User: The target is a coenzyme Q-binding protein COQ10 START domain-containing protein from Gordonia, and the binder is a 73-residue minibinder.

Target sequence: MGEVRHEAVIGAPREAVFSYVDDYRNVPEYMFGVGRFTPTTEVTHGQDSEFETAIRVGPKELTSTVRCTEWIDGQLIRLESVKGFGADTAWTFADGDEPGTTVLRVVFGYTLPGGLAGKVLGGLIGPFAEQGVKHTEAKIRAAVED

Starting binder: SEEDEKKVAEAIKAIQKAVKKIFKEVKDPEEAVDKMAKAAIKEIKKVLPEISEELIDYVYAFFKLYVKLERNN

This is the structural model for those sequences.
Amino acid sequence: MGEVRHEAVIGAPREAVFSYVDDYRNVPEYMFGVGRFTPTTEVTHGQDSEFETAIRVGPKELTSTVRCTEWIDGQLIRLESVKGFGADTAWTFADGDEPGTTVLRVVFGYTLPGGLAGKVLGGLIGPFAEQGVKHTEAKIRAAVED
Amino acid sequence: SEEDEKKVAEAIKAIQKAVKKIFKEVKDPEEAVDKMAKAAIKEIKKVLPEISEELIDYVYAFFKLYVKLERNN
């Protein structure tokens, strides 16, 4: 089990940042490594909505299904893997110190195999996941800031 | 254990060295991913001789994302 945390102050109102991140159609645009993010439930928003995400590796496609397990309007979005490779994301949103700004926090979790192989992969993935989260934050920033 | 930690650190270092060299020398993204994944699997086999198809898929997926991120920076 690996985890990366990141926090940034975004120069946009909390509601604007939340609405951008909360829209499943935007996920492939801002979240590094996500090729598609497609509803698998009739509920496409908020608590208990589910989405299929995939990474194409040559002719193969590695899939995961995530469920929104916690949703608080304007404050929190939690997605947890329920099928396929394990990747969890929790977003939190708070008003920044300056008017019209947001403190955006993300906790990204990923499942590793146990034993020595998992420790090797964790050592490779950890620094890369930190770069990926920073890239994701930069994409969100670009989309919501003037 | 200390010996297990040393094996892991050596594997990580060897993989990172191979990946850096391959990234610099191999321009085709698909070829780079293939070579990086093969180098990583070789080093992982030193600490886990029998590796699953799932682990292989993870290694290839990781390097696909790695090459995409590093080429776009």

What is the site like?

Reply: It is largely hydrophobic. One side is a helical stretch of the target that includes Leu116, Val120, Leu124 and Phe128. The other has strands bearing Ile55, Val57 and the positively charged Arg56 and Lys60. The binder meets it mainly with its first and third helices. Every structure here, and every gain, loss or unchanged result, is computed rather than measured. Each trial starts from the best design so far, called the template.

User: Do leucine in place of Phe62, aspartate in place of Leu65 and histidine in place of Glu70 make this a better binder?

Reply: No, a far worse one is predicted, with no reliable placement on the target. In the template, Phe62 lies against target Leu124, Ile125 and Phe128, and Leu65 against target Phe32, Gly33, Ile55 and Phe128; Glu70 is peripheral. Burying a charge there is plausibly costly, but the swaps cannot be judged separately.

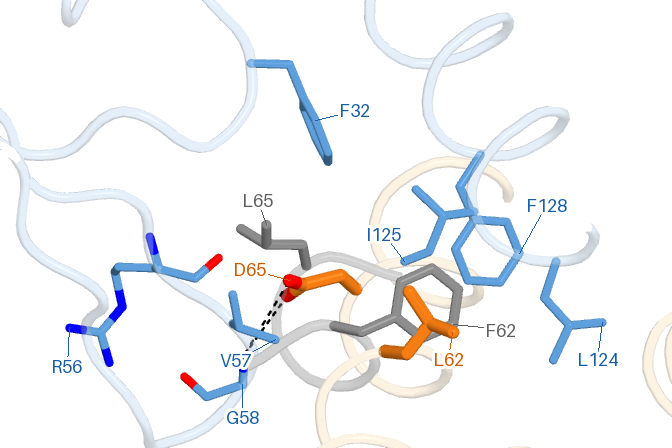
Aspartate in place of Leu65 and leucine in place of Phe62, with old side chains gray, new ones orange and target residues, including Phe32, Leu124 and Phe128, blue. Here and below, any dashes link polar atoms that lie close in one sampled model; the text follows the consensus of the predictions, so the two can differ.

User: What's histidine in place of Tyr66 likely to do to binding?

Reply: Likely nothing, by the prediction. Either ring rests on target Phe128, and the template keeps its tyrosine.

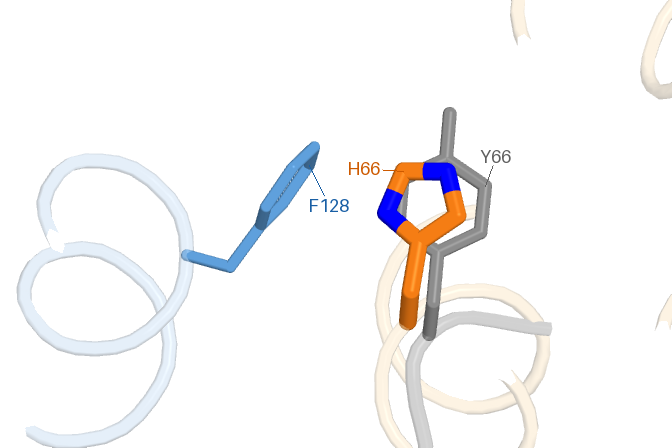
Histidine in place of Tyr66, beside target Phe128.

User: What do tryptophan in place of Ile15, arginine in place of Asp57 and glutamate in place of Lys64 do to binding?

Reply: They weaken predicted binding and leave the pose uncertain. Template Ile15 touches target Leu124, Asp57 forms a salt bridge with target Lys60, and Lys64 hydrogen-bonds to the backbone of target Arg56. The added bulk or either charge reversal could be responsible.

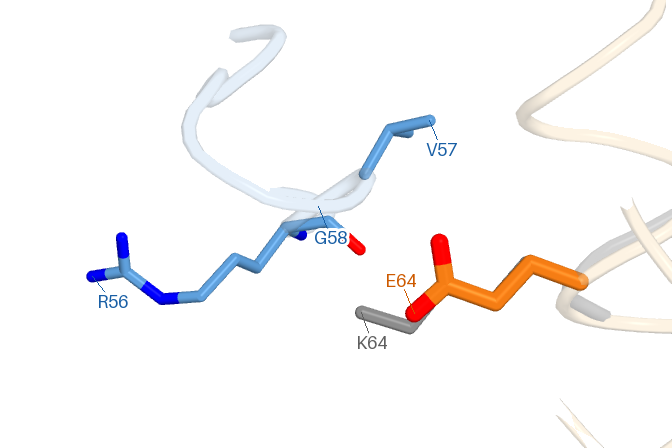
Glutamate in place of Lys64, overlaid on the template's pose near target Arg56, Val57 and Gly58.

User: Is the variant with glutamate in place of Tyr58 predicted to strengthen or weaken binding?

Reply: Neither; predicted binding stays about the same, and the template stands. Both side chains reach from the third helix to target Phe85. Meanwhile, binder Ile44 trades target Ala117 and Val120 for Leu121, and binder Leu55 picks up target Pro113.

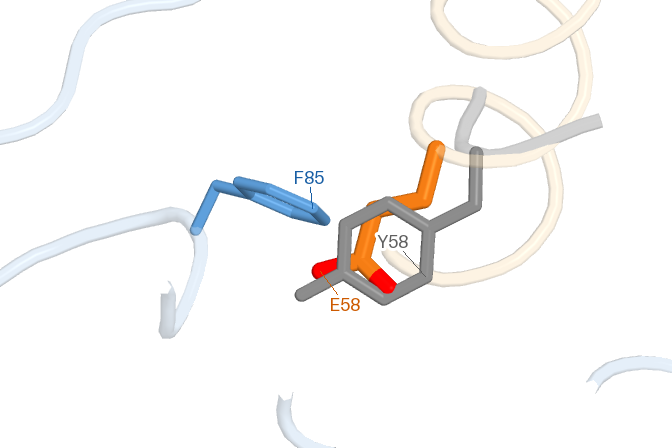
Glutamate in place of Tyr58, beside target Phe85.

User: Does leucine in place of Asp4 make this a better binder?

Reply: No, a worse one, as modelled. This first-helix position still touches target Leu116, but binder Val8 no longer does, which may outweigh any benefit of a greasier side chain.

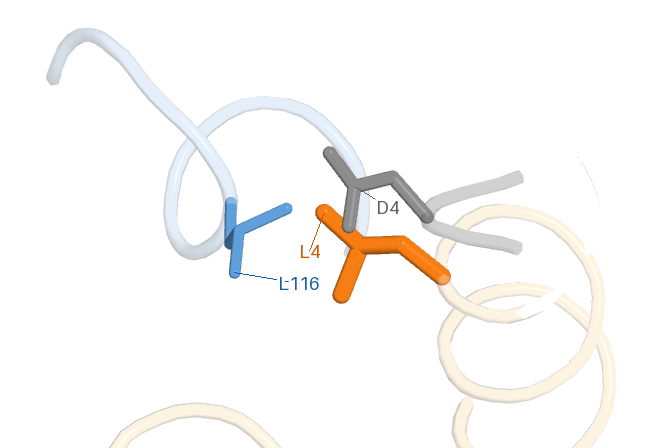
Leucine in place of Asp4, beside target Leu116.

User: What's phenylalanine in place of Leu65 likely to do?

Reply: It is expected to diminish binding. Both residues meet target Phe32, Gly33, Ile55 and Phe128, so the contacts alone don't explain the drop.

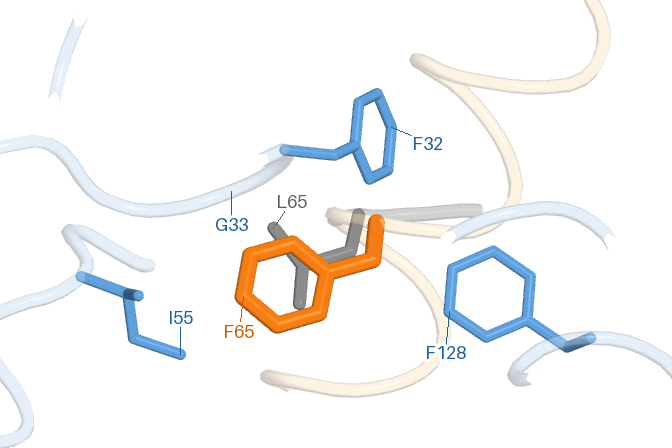
Phenylalanine in place of Leu65, among target Phe32, Gly33, Ile55 and Phe128.

User: What does phenylalanine in place of Leu55 do to binding?

Reply: It strengthens predicted binding and joins the template. Leucine, in the third helix, only grazes target Pro113, Ala117 and Leu121, whereas the larger ring settles against them. Filling that hydrophobic space probably helps, even though binder Leu65 loses touch with target Phe32.

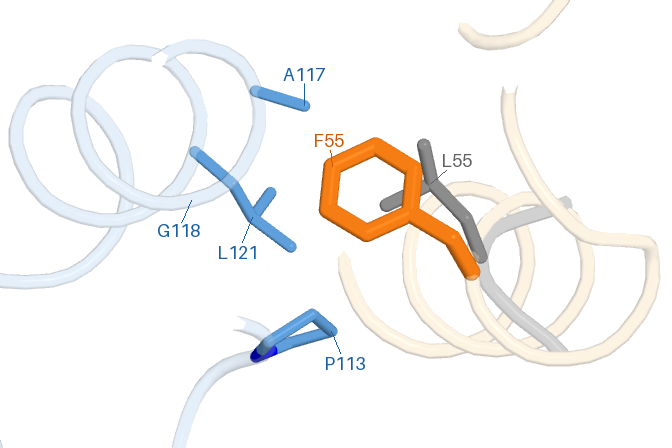
Phenylalanine in place of Leu55, near target Pro113, Ala117 and Leu121.

User: Is tyrosine in place of Ile15 predicted to strengthen or weaken binding?

Reply: It is predicted to weaken it greatly. Isoleucine links the first helix to target Leu124, and the variant has no dependable pose. A large ring with a polar tip may not fit there.

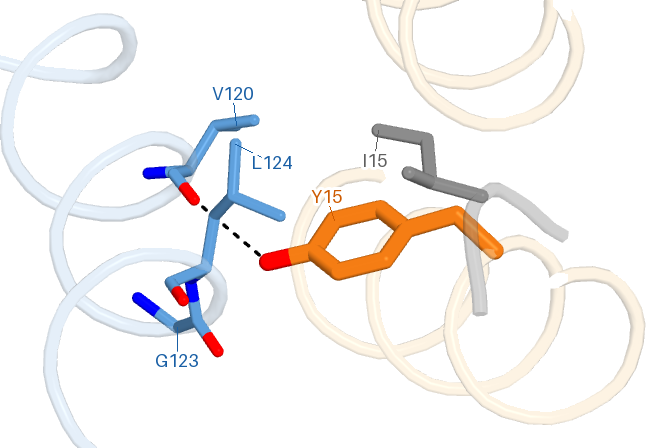
Tyrosine in place of Ile15, near target Val120, Gly123 and Leu124.

User: Do tyrosine in place of Phe55, glutamate in place of Asp57 and serine in place of Ala61 make a better binder?

Reply: No, the prediction is far worse, and the pose is unresolved. The swaps add a hydroxyl to the ring facing target Pro113 and Leu121, lengthen the partner of target Lys60, and add polarity near target Ile55, Val57 and Leu62. Hydroxyls may suit these greasy surroundings poorly, but no swap is isolated.

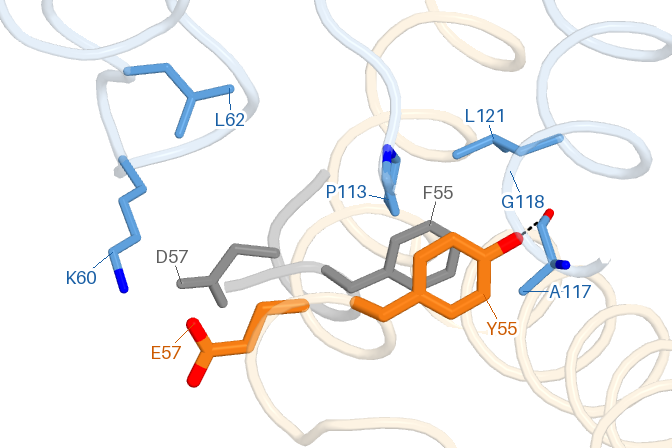
Tyrosine in place of Phe55 and glutamate in place of Asp57, with target Lys60, Leu62, Pro113 and Leu121.

User: What are glutamate in place of Asp4, serine in place of Ile15 and valine in place of Tyr58 likely to do?

Reply: Likely diminish binding sharply, according to the prediction, which gives no trustworthy pose. In the template, Asp4 meets target Leu116, Ile15 meets target Leu124, and Tyr58 now spans target Leu62, Phe85 and Pro113. Shrinking the latter two could remove useful packing, though each swap's share is unknown.

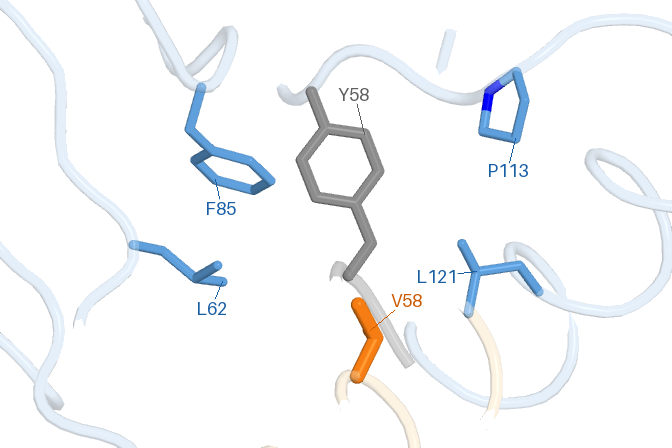
Valine in place of Tyr58, near target Leu62, Phe85 and Pro113.

User: What does alanine in place of Val8 do to binding?

Reply: It weakens computed binding severely. Valine, in the first helix, touches target Leu116, Lys119 and Val120; alanine reaches only Lys119. Binder Asp4 and Ile44 also lose target Leu116 and Ala117, respectively. A new salt bridge from binder Glu5 to target Lys119 apparently cannot replace that packing.

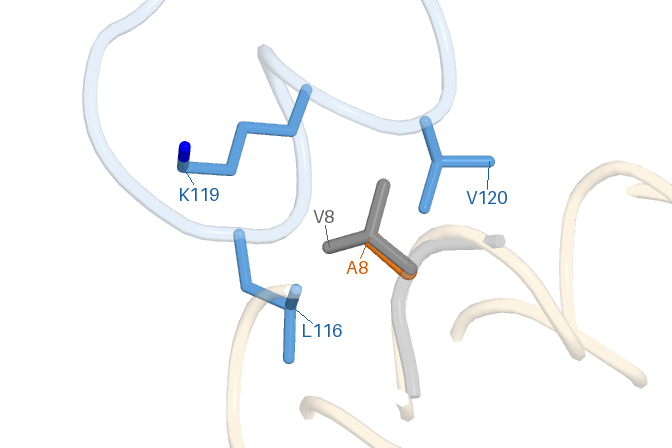
Alanine in place of Val8, with target Leu116, Lys119 and Val120.

User: Is phenylalanine in place of Leu69 predicted to strengthen or weaken binding?

Reply: It is predicted to strengthen it, and the swap is kept. This position, late in the third helix, retains the same target partners: Phe32, Phe128, Gln131 and His135. A ring may fit better among those mostly aromatic neighbours, though no new contact shows it.

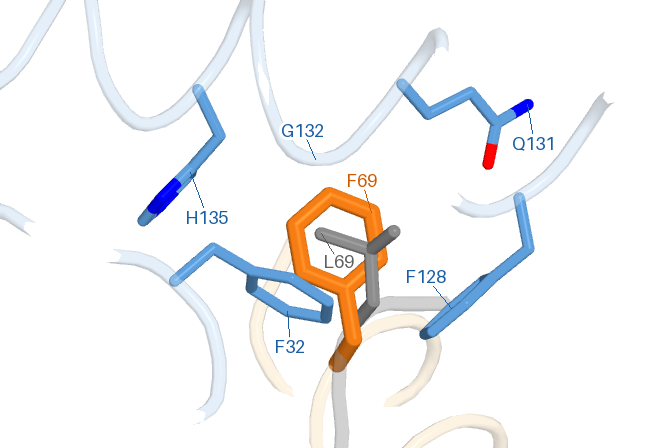
Phenylalanine in place of Leu69, among target Phe32, Phe128, Gln131 and His135.

User: Does phenylalanine in place of Ala61 make this a better binder?

Reply: No, a worse one is predicted. Alanine hardly reaches the target from the third helix, while the ring presses on target Ile55, Leu62 and Phe85. Binder Lys64 also gains target Val57, and binder Asn73 hydrogen-bonds to target His135. These gains don't explain the decline; crowding is one possibility.

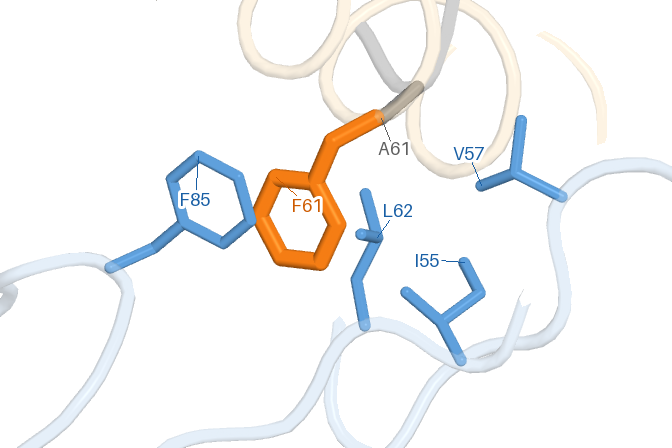
Phenylalanine in place of Ala61, with target Ile55, Val57, Leu62 and Phe85.

User: What's leucine in place of Ile12 likely to do?

Reply: It is expected to diminish binding. This first-helix side chain shifts from target Val120 to Gly123 and Leu124. The two amino acids are the same size, so where they branch seems to matter.

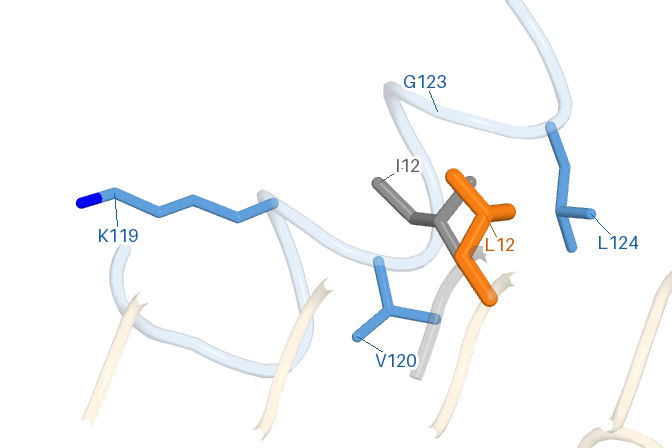
Leucine in place of Ile12, near target Val120, Gly123 and Leu124.

User: What does glutamine in place of Leu48 do to binding?

Reply: It strengthens predicted binding greatly and enters the template. Leucine, in the loop after the second helix, simply rests on target Ala117. Glutamine keeps that contact and hydrogen-bonds to the backbone of target Leu116 and Ala117. Backbone groups at the start of a helix often lack partners, which probably explains the amide's benefit.

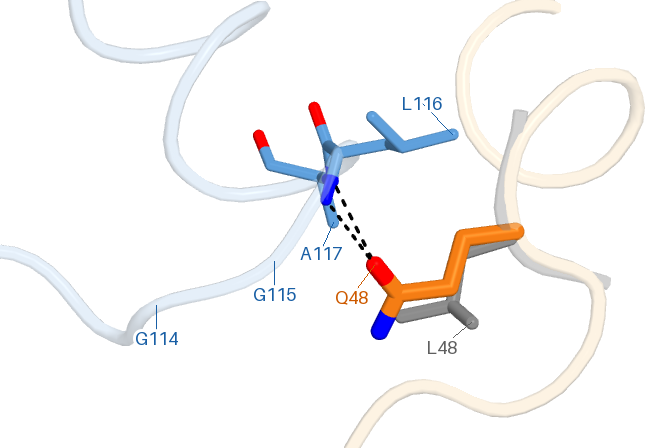
Glutamine in place of Leu48, beside target Gly114, Gly115, Leu116 and Ala117.

User: Is the variant with isoleucine in place of Asp4, tryptophan in place of Tyr60 and valine in place of Phe62 predicted to strengthen or weaken binding?

Reply: It is predicted to weaken it greatly. Binder positions 4 and 60 still touch target Leu116 and Val57, respectively. The new valine meets target Leu121 and Ile125 but misses Leu124 and Phe128, and binder Val8 loses target Leu116. Either loss could contribute.

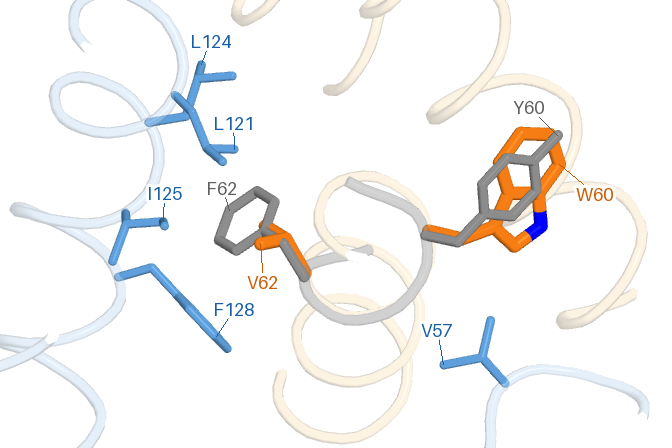
Valine in place of Phe62 and tryptophan in place of Tyr60, with target Val57, Leu124, Ile125 and Phe128.

User: Do aspartate in place of Glu30, serine in place of Lys64 and lysine in place of Tyr66 make a better binder?

Reply: Yes, they are predicted to, and all three are carried forward. Position 30, in the second helix, has no lasting target contact either way. Serine gives up the hydrogen bond to target Arg56, Lys66 rests on target Phe128 as tyrosine does, and binder Asp57 loses its packing against target Lys60. These contacts don't account for the gain, and no single swap can be credited.

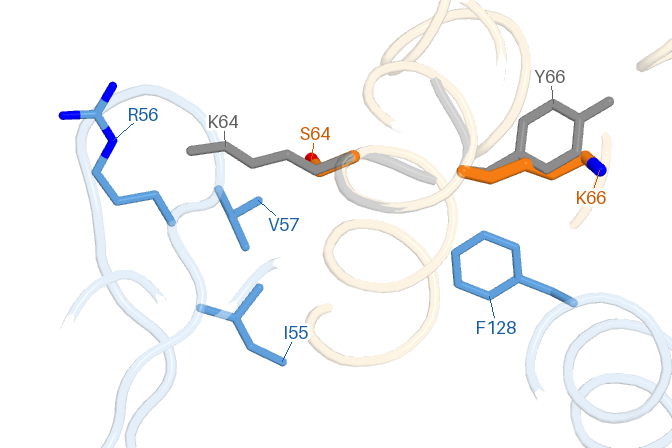
Serine in place of Lys64 and lysine in place of Tyr66, with target Arg56, Val57 and Phe128.

User: What's tyrosine in place of Phe63 likely to do?

Reply: Likely nothing; predicted binding holds steady, and the template is unchanged. Either ring only brushes target Leu124, though neighbouring binder Phe62 loses its contact with target Leu121.

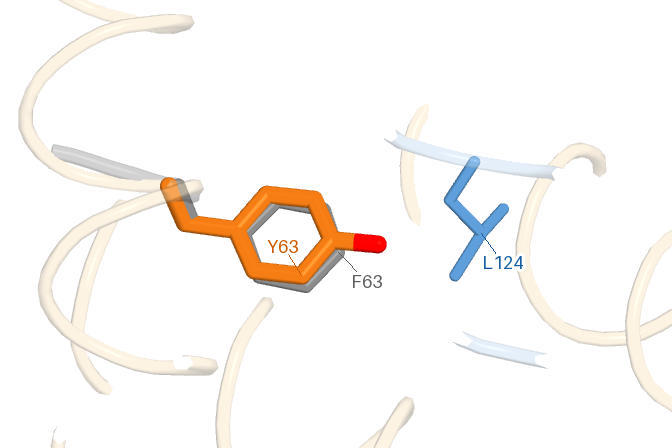
Tyrosine in place of Phe63, near target Leu124.

User: What does lysine in place of Phe62 do to binding?

Reply: It weakens modelled binding drastically. The ring covers target Leu121, Leu124, Ile125 and Phe128, whereas lysine merely skims Leu124 and Phe128. Binder Leu65 and Phe69 lose contacts too, while the second helix picks up target Gly58 and Pro59. A charge on this hydrophobic patch seems to shift the binder.

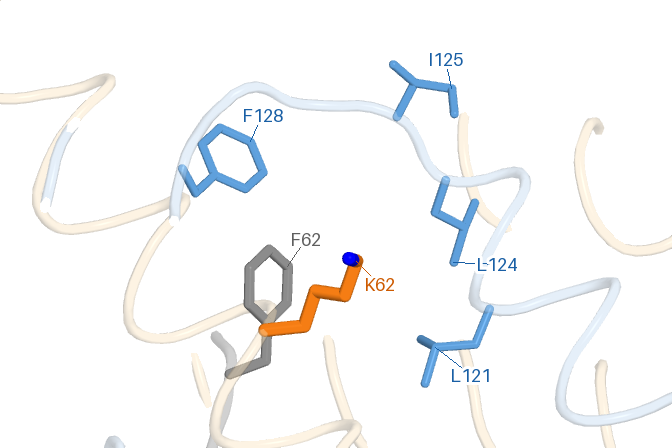
Lysine in place of Phe62, with target Leu121, Leu124, Ile125 and Phe128.

User: Which design comes out best overall?

Reply: The best is the current template: SEEDEKKVAEAIKAIQKAVKKIFKEVKDPDEAVDKMAKAAIKEIKKVQPEISEEFIDYVYAFFSLKVKFERNN

It carries Asp30, Gln48, Phe55, Ser64, Lys66 and Phe69. It is predicted to bind far better than the starting design, with a confidently modelled interface.

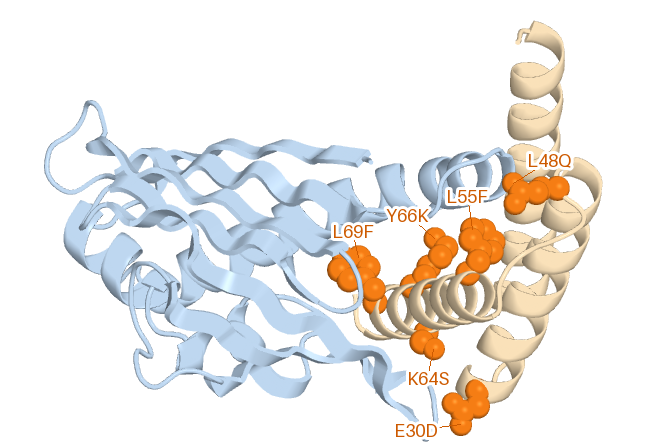
The final complex, with the target pale blue, the binder pale orange and side chains that differ from the start as orange spheres.

User: What does this target want from a binder?

Reply: The predictions favor closely fitted hydrophobic packing with well-placed polar contacts. On the binder's third helix, that means phenylalanine at 55, 62 and 69, covering the target from Pro113 and Leu121 to Phe128 and His135, and leucine at 65. On the first helix, they favor branched Val8, Ile12 and Ile15 along target Leu116 to Leu124. Binder Gln48 supplies hydrogen bonds to the target backbone, and Asp57 retains a salt bridge with target Lys60. Binder positions 58, 63 and 66 tolerate some variation.

The predictions argue against lysine at 62, alanine at 8, leucine at 4 or 12, and large rings at 15, 61 or 65. Extra bulk is favored only at particular positions, and more contacts alone do not ensure better predicted binding.